# Tuning a minibinder against an FAD-binding FR-type domain protein

The target is an FAD-binding FR-type domain-containing protein from unclassified Chloroflexota, possibly a single domain of it. Its site combines strands, hydrophobic helix surfaces and loops, which a 63-residue minibinder meets with three strands and its own loops.

Target sequence: MFVEGEAGAPPRIVQRPYSVASPPAVAGSDGYEMYVRLVEGGLFTPLLWRLPLGHRMRMIGPKGKFTLEPDDDRTHLYISSGTGNAPFVAMMRQLLVDGAPRRTIFLNGVSYERDLGYRELIEGWERDGGYPVTFIPTVSRPTAPENEGWTGRTGRVESIVAPVLDELSLTPADTIAYICGNPDMIIAAEETLLARGFREEQVKKELYWPKGKEPGGPGGTE

Starting binder sequence: MPRFSFPRDRARRNDDDDEYDVVIVGVERNDDHMILRVPLDDDDDDDDYVVVQPGNMVTLIID

All structures and binding outcomes here come from computation, not measurement. Each mutant is compared with the parent sequence, meaning the best design so far, and its replacements are kept only if it becomes the new parent.

## 1. L60M

Q: Binder Leu60, in strand 3, lies against target Tyr18, Met34, Phe44, Met57 and Met59. What does L60M do?

A: Predicted affinity is about the same, so the parent sequence stays. Met60 keeps the backbone bond to target Arg16 and all of that packing except Met59, suggesting that a flexible hydrophobic chain of similar size fits.

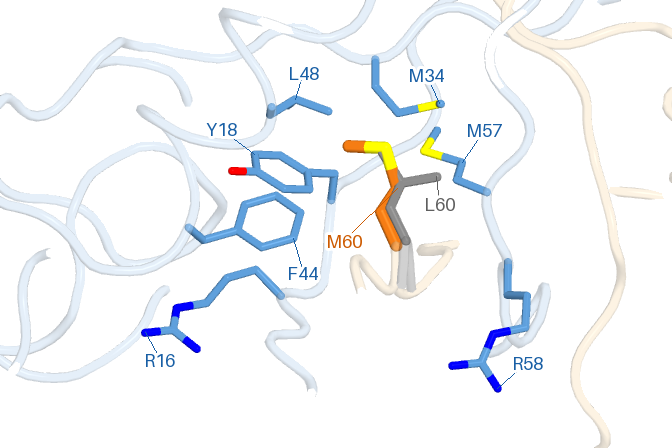
L60M, with the old side chain gray, the new one orange, and target residues including Tyr18, Met34 and Phe44 blue. Here and below, any dashes link polar atoms that lie close in one sampled model; the description keeps to bonds found in a majority of the models.

## 2. R3Y, F6Y, L36E, V58A

Q: In the binder, loop residue Arg3 grazes target Pro24, and Phe6 meets Tyr32 and Pro62. Leu36 (strand 2) touches target Leu48, and Val58 (strand 3) touches Val20, Met34, Met59 and Pro62. How do R3Y, F6Y, L36E and V58A fare?

A: The mutant is predicted to bind worse, and has no reliable placement. A charge at 36 or a cavity at 58 could spoil hydrophobic packing, but neither is tested alone.

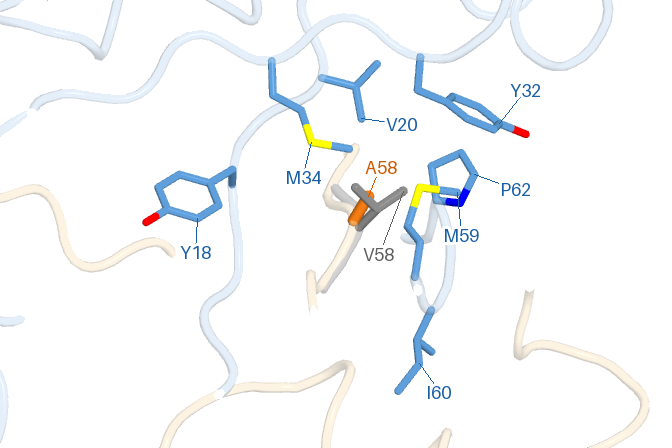
V58A with target Val20, Met34, Met59 and Pro62.

## 3. E19R

Q: Binder Glu19, in strand 1, forms a salt bridge with target Arg58 and rests on Ile60. What follows from E19R?

A: Expected affinity hardly moves. Arg19 still touches target Ile60 but faces the like charge of Arg58, so the original bridge probably contributes little.

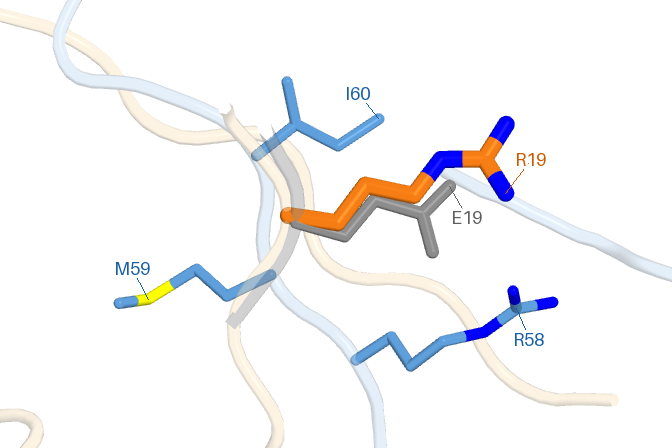
E19R with target Arg58, Met59 and Ile60.

## 4. D31H, V38R, M57F, I62V

Q: In the binder's loops, Asp31 brushes target Trp49, and Val38 contacts Tyr32 and Met34. In strand 3, Met57 covers target Pro17 to Ser19, and Ile62 meets Phe44, Leu47, Leu48 and Leu51. What comes of D31H, V38R, M57F and I62V?

A: Predicted affinity falls, and the binding mode is uncertain. Charge at 38 and a shorter chain at 62 are plausible causes, though the replacements cannot be separated.

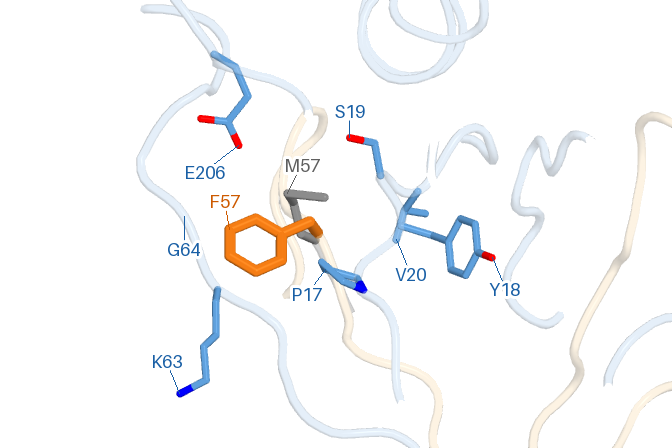
M57F with target Pro17, Tyr18, Ser19 and Lys63.

## 5. P2F, V25L, G26F, L60F

Q: Binder loop residue Pro2 touches target Asp98, Val25 and Gly26 in strand 1 skim target Leu53, and Leu60 sits by target Tyr18 and Phe44. What is the effect of P2F, V25L, G26F and L60F?

A: This is expected to be a weaker binder. No dependable structure emerges, so crowding by the larger side chains is only a guess.

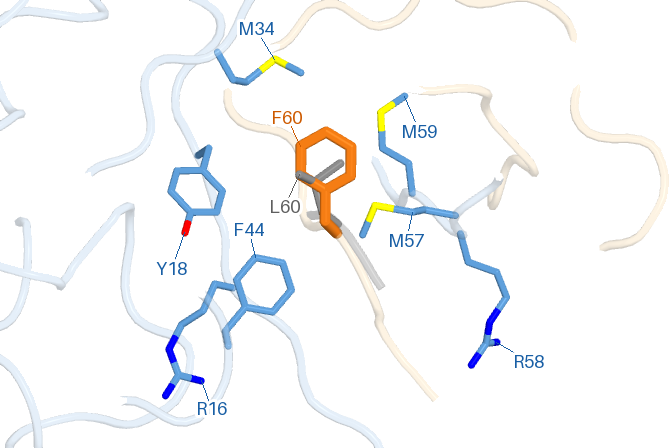
L60F with target Tyr18, Met34, Phe44 and Met59.

## 6. D21P

Q: Binder Asp21, in strand 1, has only glancing contact with target Arg56, Met57 and Arg58. How does D21P fare?

A: It is predicted to bind better and becomes the parent sequence. Pro21 is equally peripheral, but binder Tyr20 gains packing with target Ile60, and binder Val38 with target Met59. Proline restricts the backbone and may steady a useful local shape.

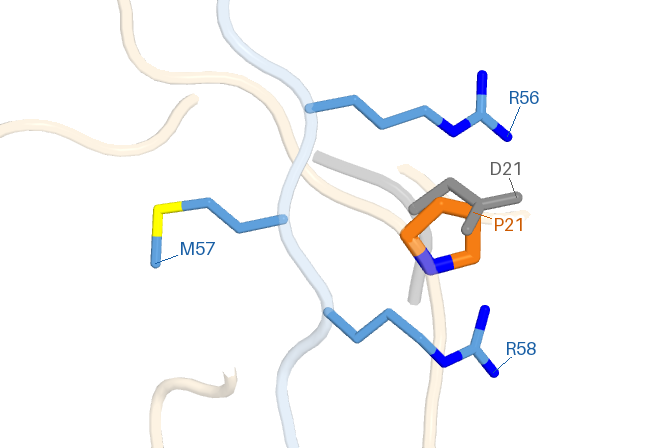
D21P with target Arg56, Met57 and Arg58.

## 7. D32E, N56S

Q: In the binder's loops, Asp32 forms a salt bridge with target Arg114, while Asn56 contacts target Pro62, Lys63 and Gly64. What do D32E and N56S do?

A: Predicted binding is essentially unchanged. Glu32 preserves the bridge, and Ser56 sheds those loop contacts but keeps its backbone bond to target Val20. Either both changes are minor or they offset each other.

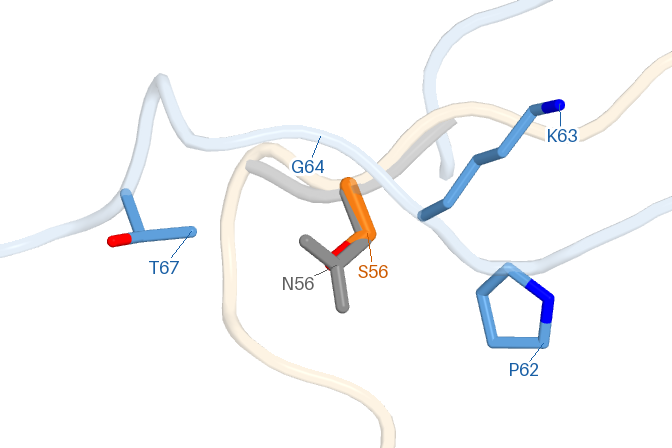
N56S with target Pro62, Lys63, Gly64 and Thr67.

## 8. V25I, N30A

Q: Binder Val25 lightly touches target Asp30 and Leu53, and binder loop residue Asn30 grazes Trp49 and Arg114. What happens with V25I and N30A?

A: Modelled affinity stays level. Both new side chains remain at the fringe of the interface, which probably explains the tolerance.

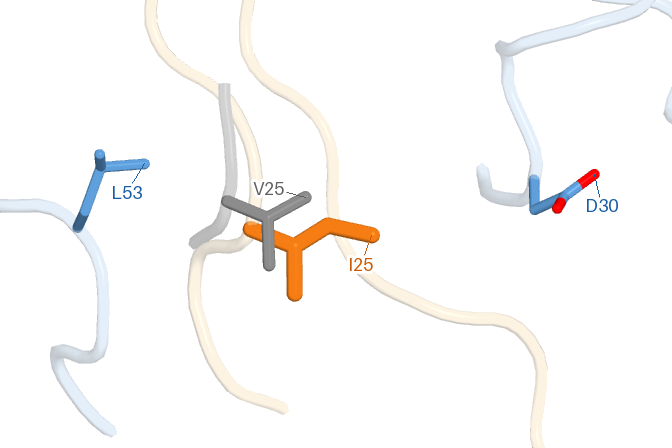
V25I with target Asp30 and Leu53.

## 9. P2L, F4Y, R29Q, I61V

Q: Binder Pro2 now lacks a steady partner, Phe4 touches target Tyr32, and Arg29 (strand 1) bonds to the target's Trp49 backbone. Ile61 (strand 3) lies on target Gln15, Arg58 and Ile60. What about P2L, F4Y, R29Q and I61V?

A: The mutant is predicted to bind about as well as its parent. Val61 keeps the same partners, Leu2 and Tyr4 reach target Ala25 and Pro24 respectively, and Gln29 loses the hydrogen bond. Small gains and losses may cancel.

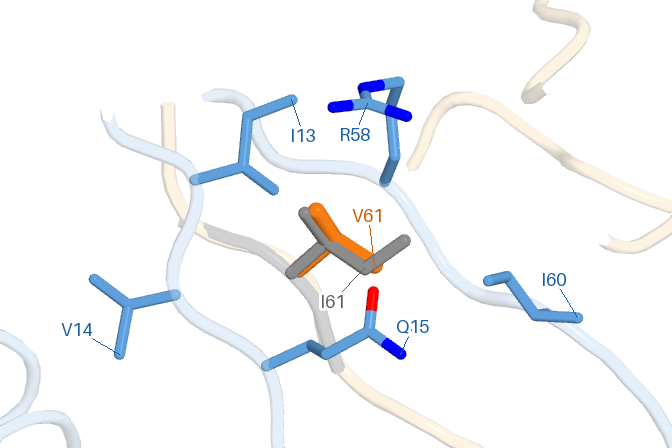
I61V with target Gln15, Arg58 and Ile60.

## 10. D17M, V58W

Q: Binder loop residue Asp17 pairs with the charge of target Lys63, and Val58 nestles among target Val20, Met34, Met59, Gly61 and Pro62. How do D17M and V58W affect binding?

A: They are expected to reduce affinity. Met17 trades the salt bridge for packing, Trp58 loses target Val20, and binder Tyr20 loses contacts along target Met59 to Gly61. The bulky indole may displace Tyr20, although V58W is not tested alone.

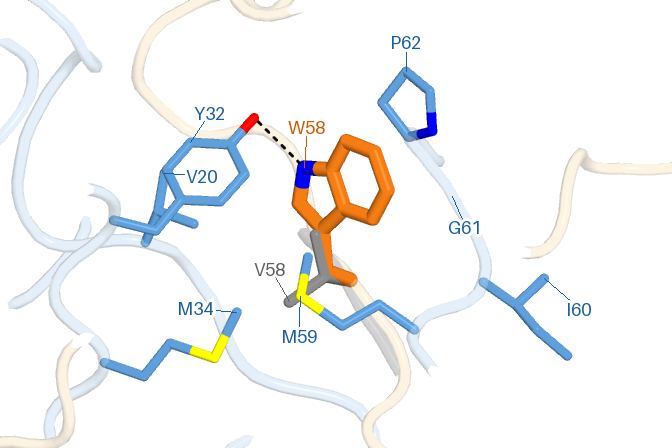
V58W with target Val20, Met34, Met59 and Pro62.

## 11. P21N, I62F

Q: Binder Pro21 skims target Arg56 to Arg58, while Ile62 packs against target Val14, Phe44, Leu47, Leu48 and Leu51. What results from P21N and I62F?

A: A weaker binder is expected. Asn21 stays peripheral, and Phe62 gains target Met57 but loses packing with Val14 and Leu48. Removing proline's restraint, a poorly fitting ring, or both could be responsible.

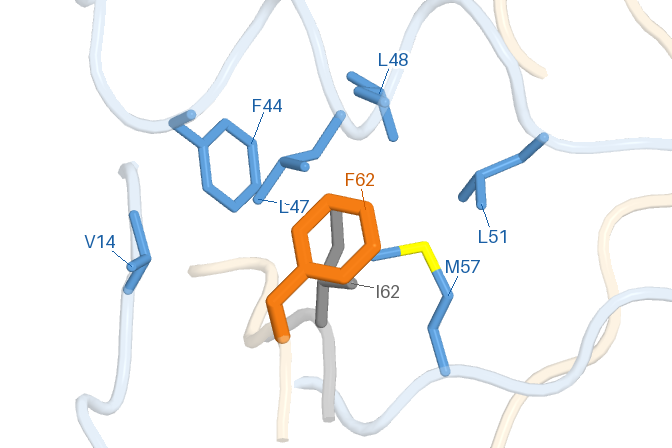
I62F with target Val14, Phe44, Leu47, Leu48 and Leu51.

## 12. D32M, L36N, V52M, L60M

Q: Binder Asp32 bridges to target Arg114, and Leu36 touches target Met34 and Leu48. Binder loop residue Val52 meets target Pro24 and Pro62, and Leu60 adjoins target Phe44. What do D32M, L36N, V52M and L60M do?

A: Predicted affinity falls sharply, with no trustworthy arrangement of the complex. L60M alone was neutral earlier, which points toward the other replacements, perhaps the lost charge at 32 or the polar amide at 36.

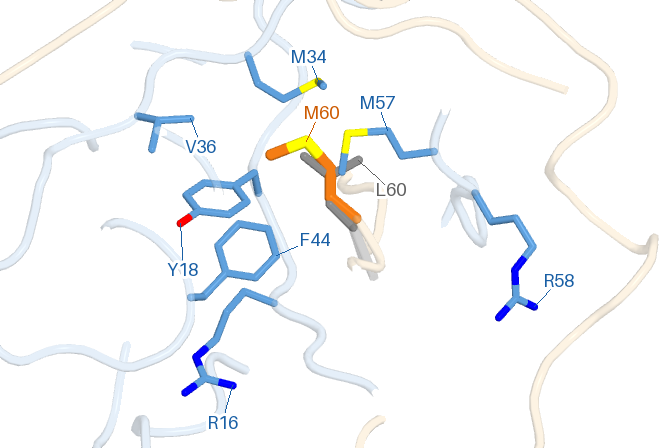
L60M with target Tyr18, Met34, Val36 and Phe44.

## 13. D17E, L40F

Q: In the binder's loops, Asp17 bridges to target Lys63, and Leu40 leans on target Tyr32. How do D17E and L40F fare?

A: No real change in affinity is predicted. Glu17 loses the bridge and Phe40 shifts to target Gly31, so neither original contact seems essential.

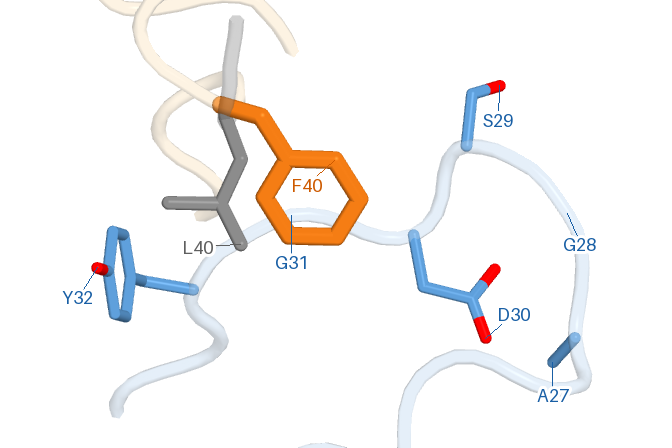
L40F with target Asp30, Gly31 and Tyr32.

## 14. F6Y, D16E, D18A, M57H

Q: Binder Phe6 now has no stable contact, and loop residues Asp16 and Asp18 graze target Ile60. Binder Met57 lies across target Pro17, Tyr18, Ser19 and Glu206, with a backbone bond to Lys63. What follows from F6Y, D16E, D18A and M57H?

A: Together they are expected to enhance affinity, and all four enter the parent sequence. His57 exchanges the old packing for contact with target Lys63 and an added hydrogen bond to its backbone. Tyr6 reaches target Met59, while Glu16 and Ala18 stay marginal. Histidine's polar ring may suit the exposed backbone, but the credit belongs to the group.

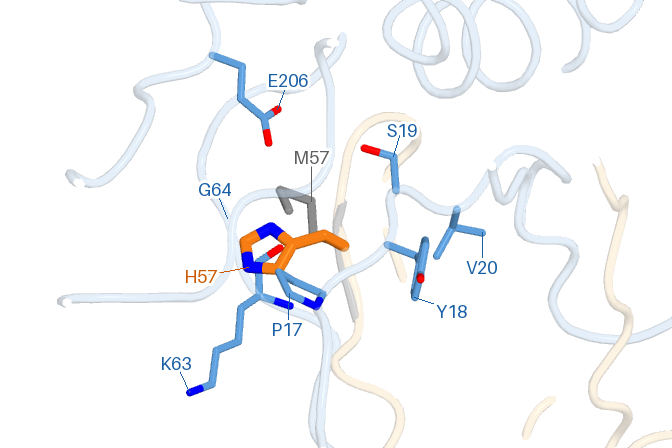
M57H with target Pro17, Ser19, Lys63 and Glu206.

## 15. P54I

Q: Binder loop residue Pro54 sits against target Pro24, Ala90, Met91 and Gln94, with a backbone bond to Leu68. What does P54I do?

A: The mutant is predicted to bind worse. Ile54 leaves that patch and only brushes target Pro62 and Lys63. Hydrophobicity alone apparently cannot substitute for proline's shape.

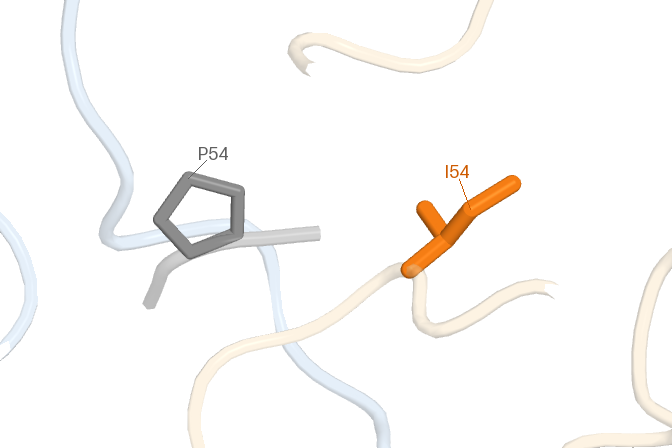
P54I, with the old binder laid onto the new pose and no target residue near enough to draw.

## 16. P54H

Q: With binder Pro54 on the same target patch around Ala90 and Met91, what does P54H do?

A: Predicted affinity falls. His54 also leaves the patch, just reaching target Gly64. Two dissimilar replacements behaving alike suggest that proline's compact, rigid ring holds this loop in place.

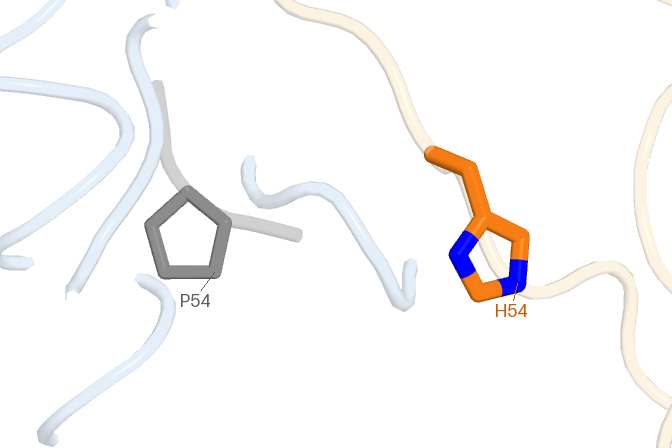
P54H, with the old binder overlaid on the new pose and no target residue within drawing range.

## 17. L36Y, V50Y

Q: Binder Leu36 contacts target Leu48, and binder loop residue Val50 contacts target Pro62. What is the effect of L36Y and V50Y?

A: The pair is expected to reduce affinity. Tyr36 adds packing with target Val36 and a hydrogen bond to the Leu48 backbone, but binder Met34 loses Leu48, and Tyr50 finds no lasting partner. The losses may outweigh the gains.

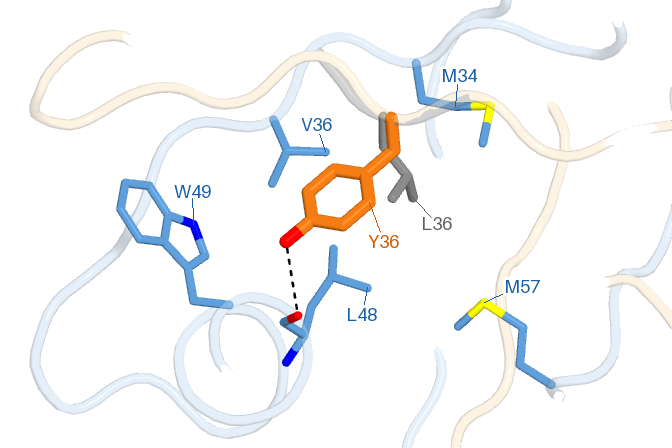
L36Y with target Met34, Val36, Leu48 and Trp49.

## 18. V25A, N56K

Q: Binder Val25 grazes target Leu53. Binder Asn56 touches target Pro62 and bonds to the backbones of Val20, Lys63 and Gly64. How do V25A and N56K fare?

A: Predicted affinity rises greatly, and this mutant becomes the parent sequence. Lys56 adds a backbone bond with target Phe66 and packing with Thr67, though the bond to Lys63 goes. Binder Ala18 also pairs with target Gly61. Since Ala25 stays marginal, lysine's longer reach is the likelier cause, but neither replacement is tested alone.

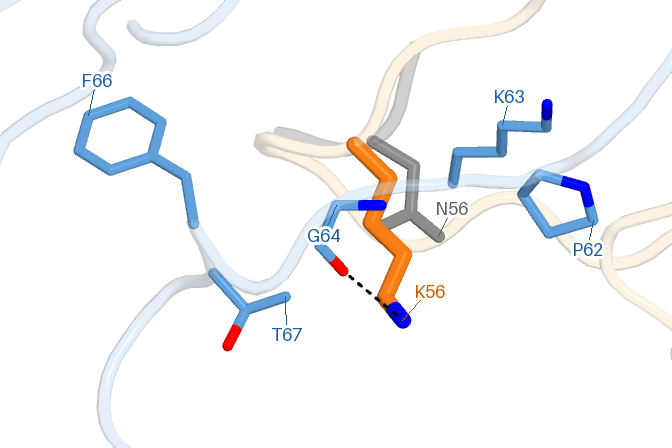
N56K with target Pro62, Lys63, Phe66 and Thr67.

## What this target wants from a binder

The best design is mutant 18, which carries F6Y, D16E, D18A, D21P, V25A, N56K and M57H. It is predicted to bind far better than the start, with a confidently modelled interface.

Final binder sequence: MPRFSYPRDRARRNDEDAEYPVVIAGVERNDDHMILRVPLDDDDDDDDYVVVQPGKHVTLIID

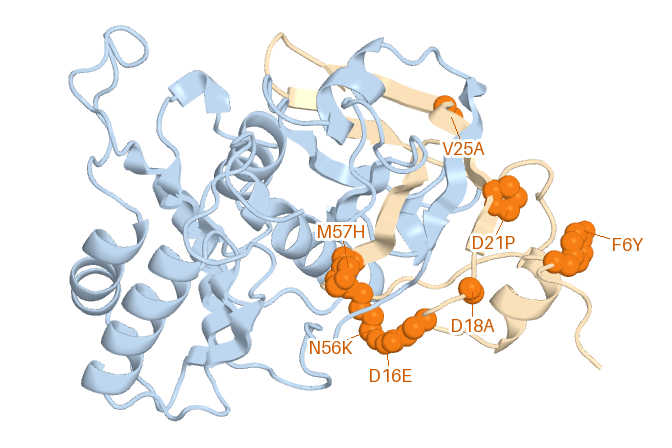
The final complex, with the target pale blue, the binder pale orange, and side chains that differ from the start as orange spheres.

The predictions favor backbone pairing along all three binder strands, supported by medium-sized hydrophobic side chains. Binder Val22 and Ile24 cover target Met57, binder Met34 and Leu36 meet target Leu48, and binder Val58, Leu60 and Ile62 line the surface around target Met59 and Phe44. Methionine is tolerated at 60, and valine appears acceptable at 61.

They also favor proline at binder positions 21 and 54. Lys56 and His57 appear to suit the target loop from Pro62 to Thr67, although each arrives with other replacements. An acidic residue at 32 maintains the bridge to target Arg114, whereas the bridges from binder positions 17 and 19 look dispensable.

The clearest change to avoid is replacing Pro54. On the less direct evidence of combined replacements, the predictions also disfavor charged or polar side chains at 36 and 38, aromatic rings at 36, 58, 60 and 62, and smaller side chains at 58 and 62.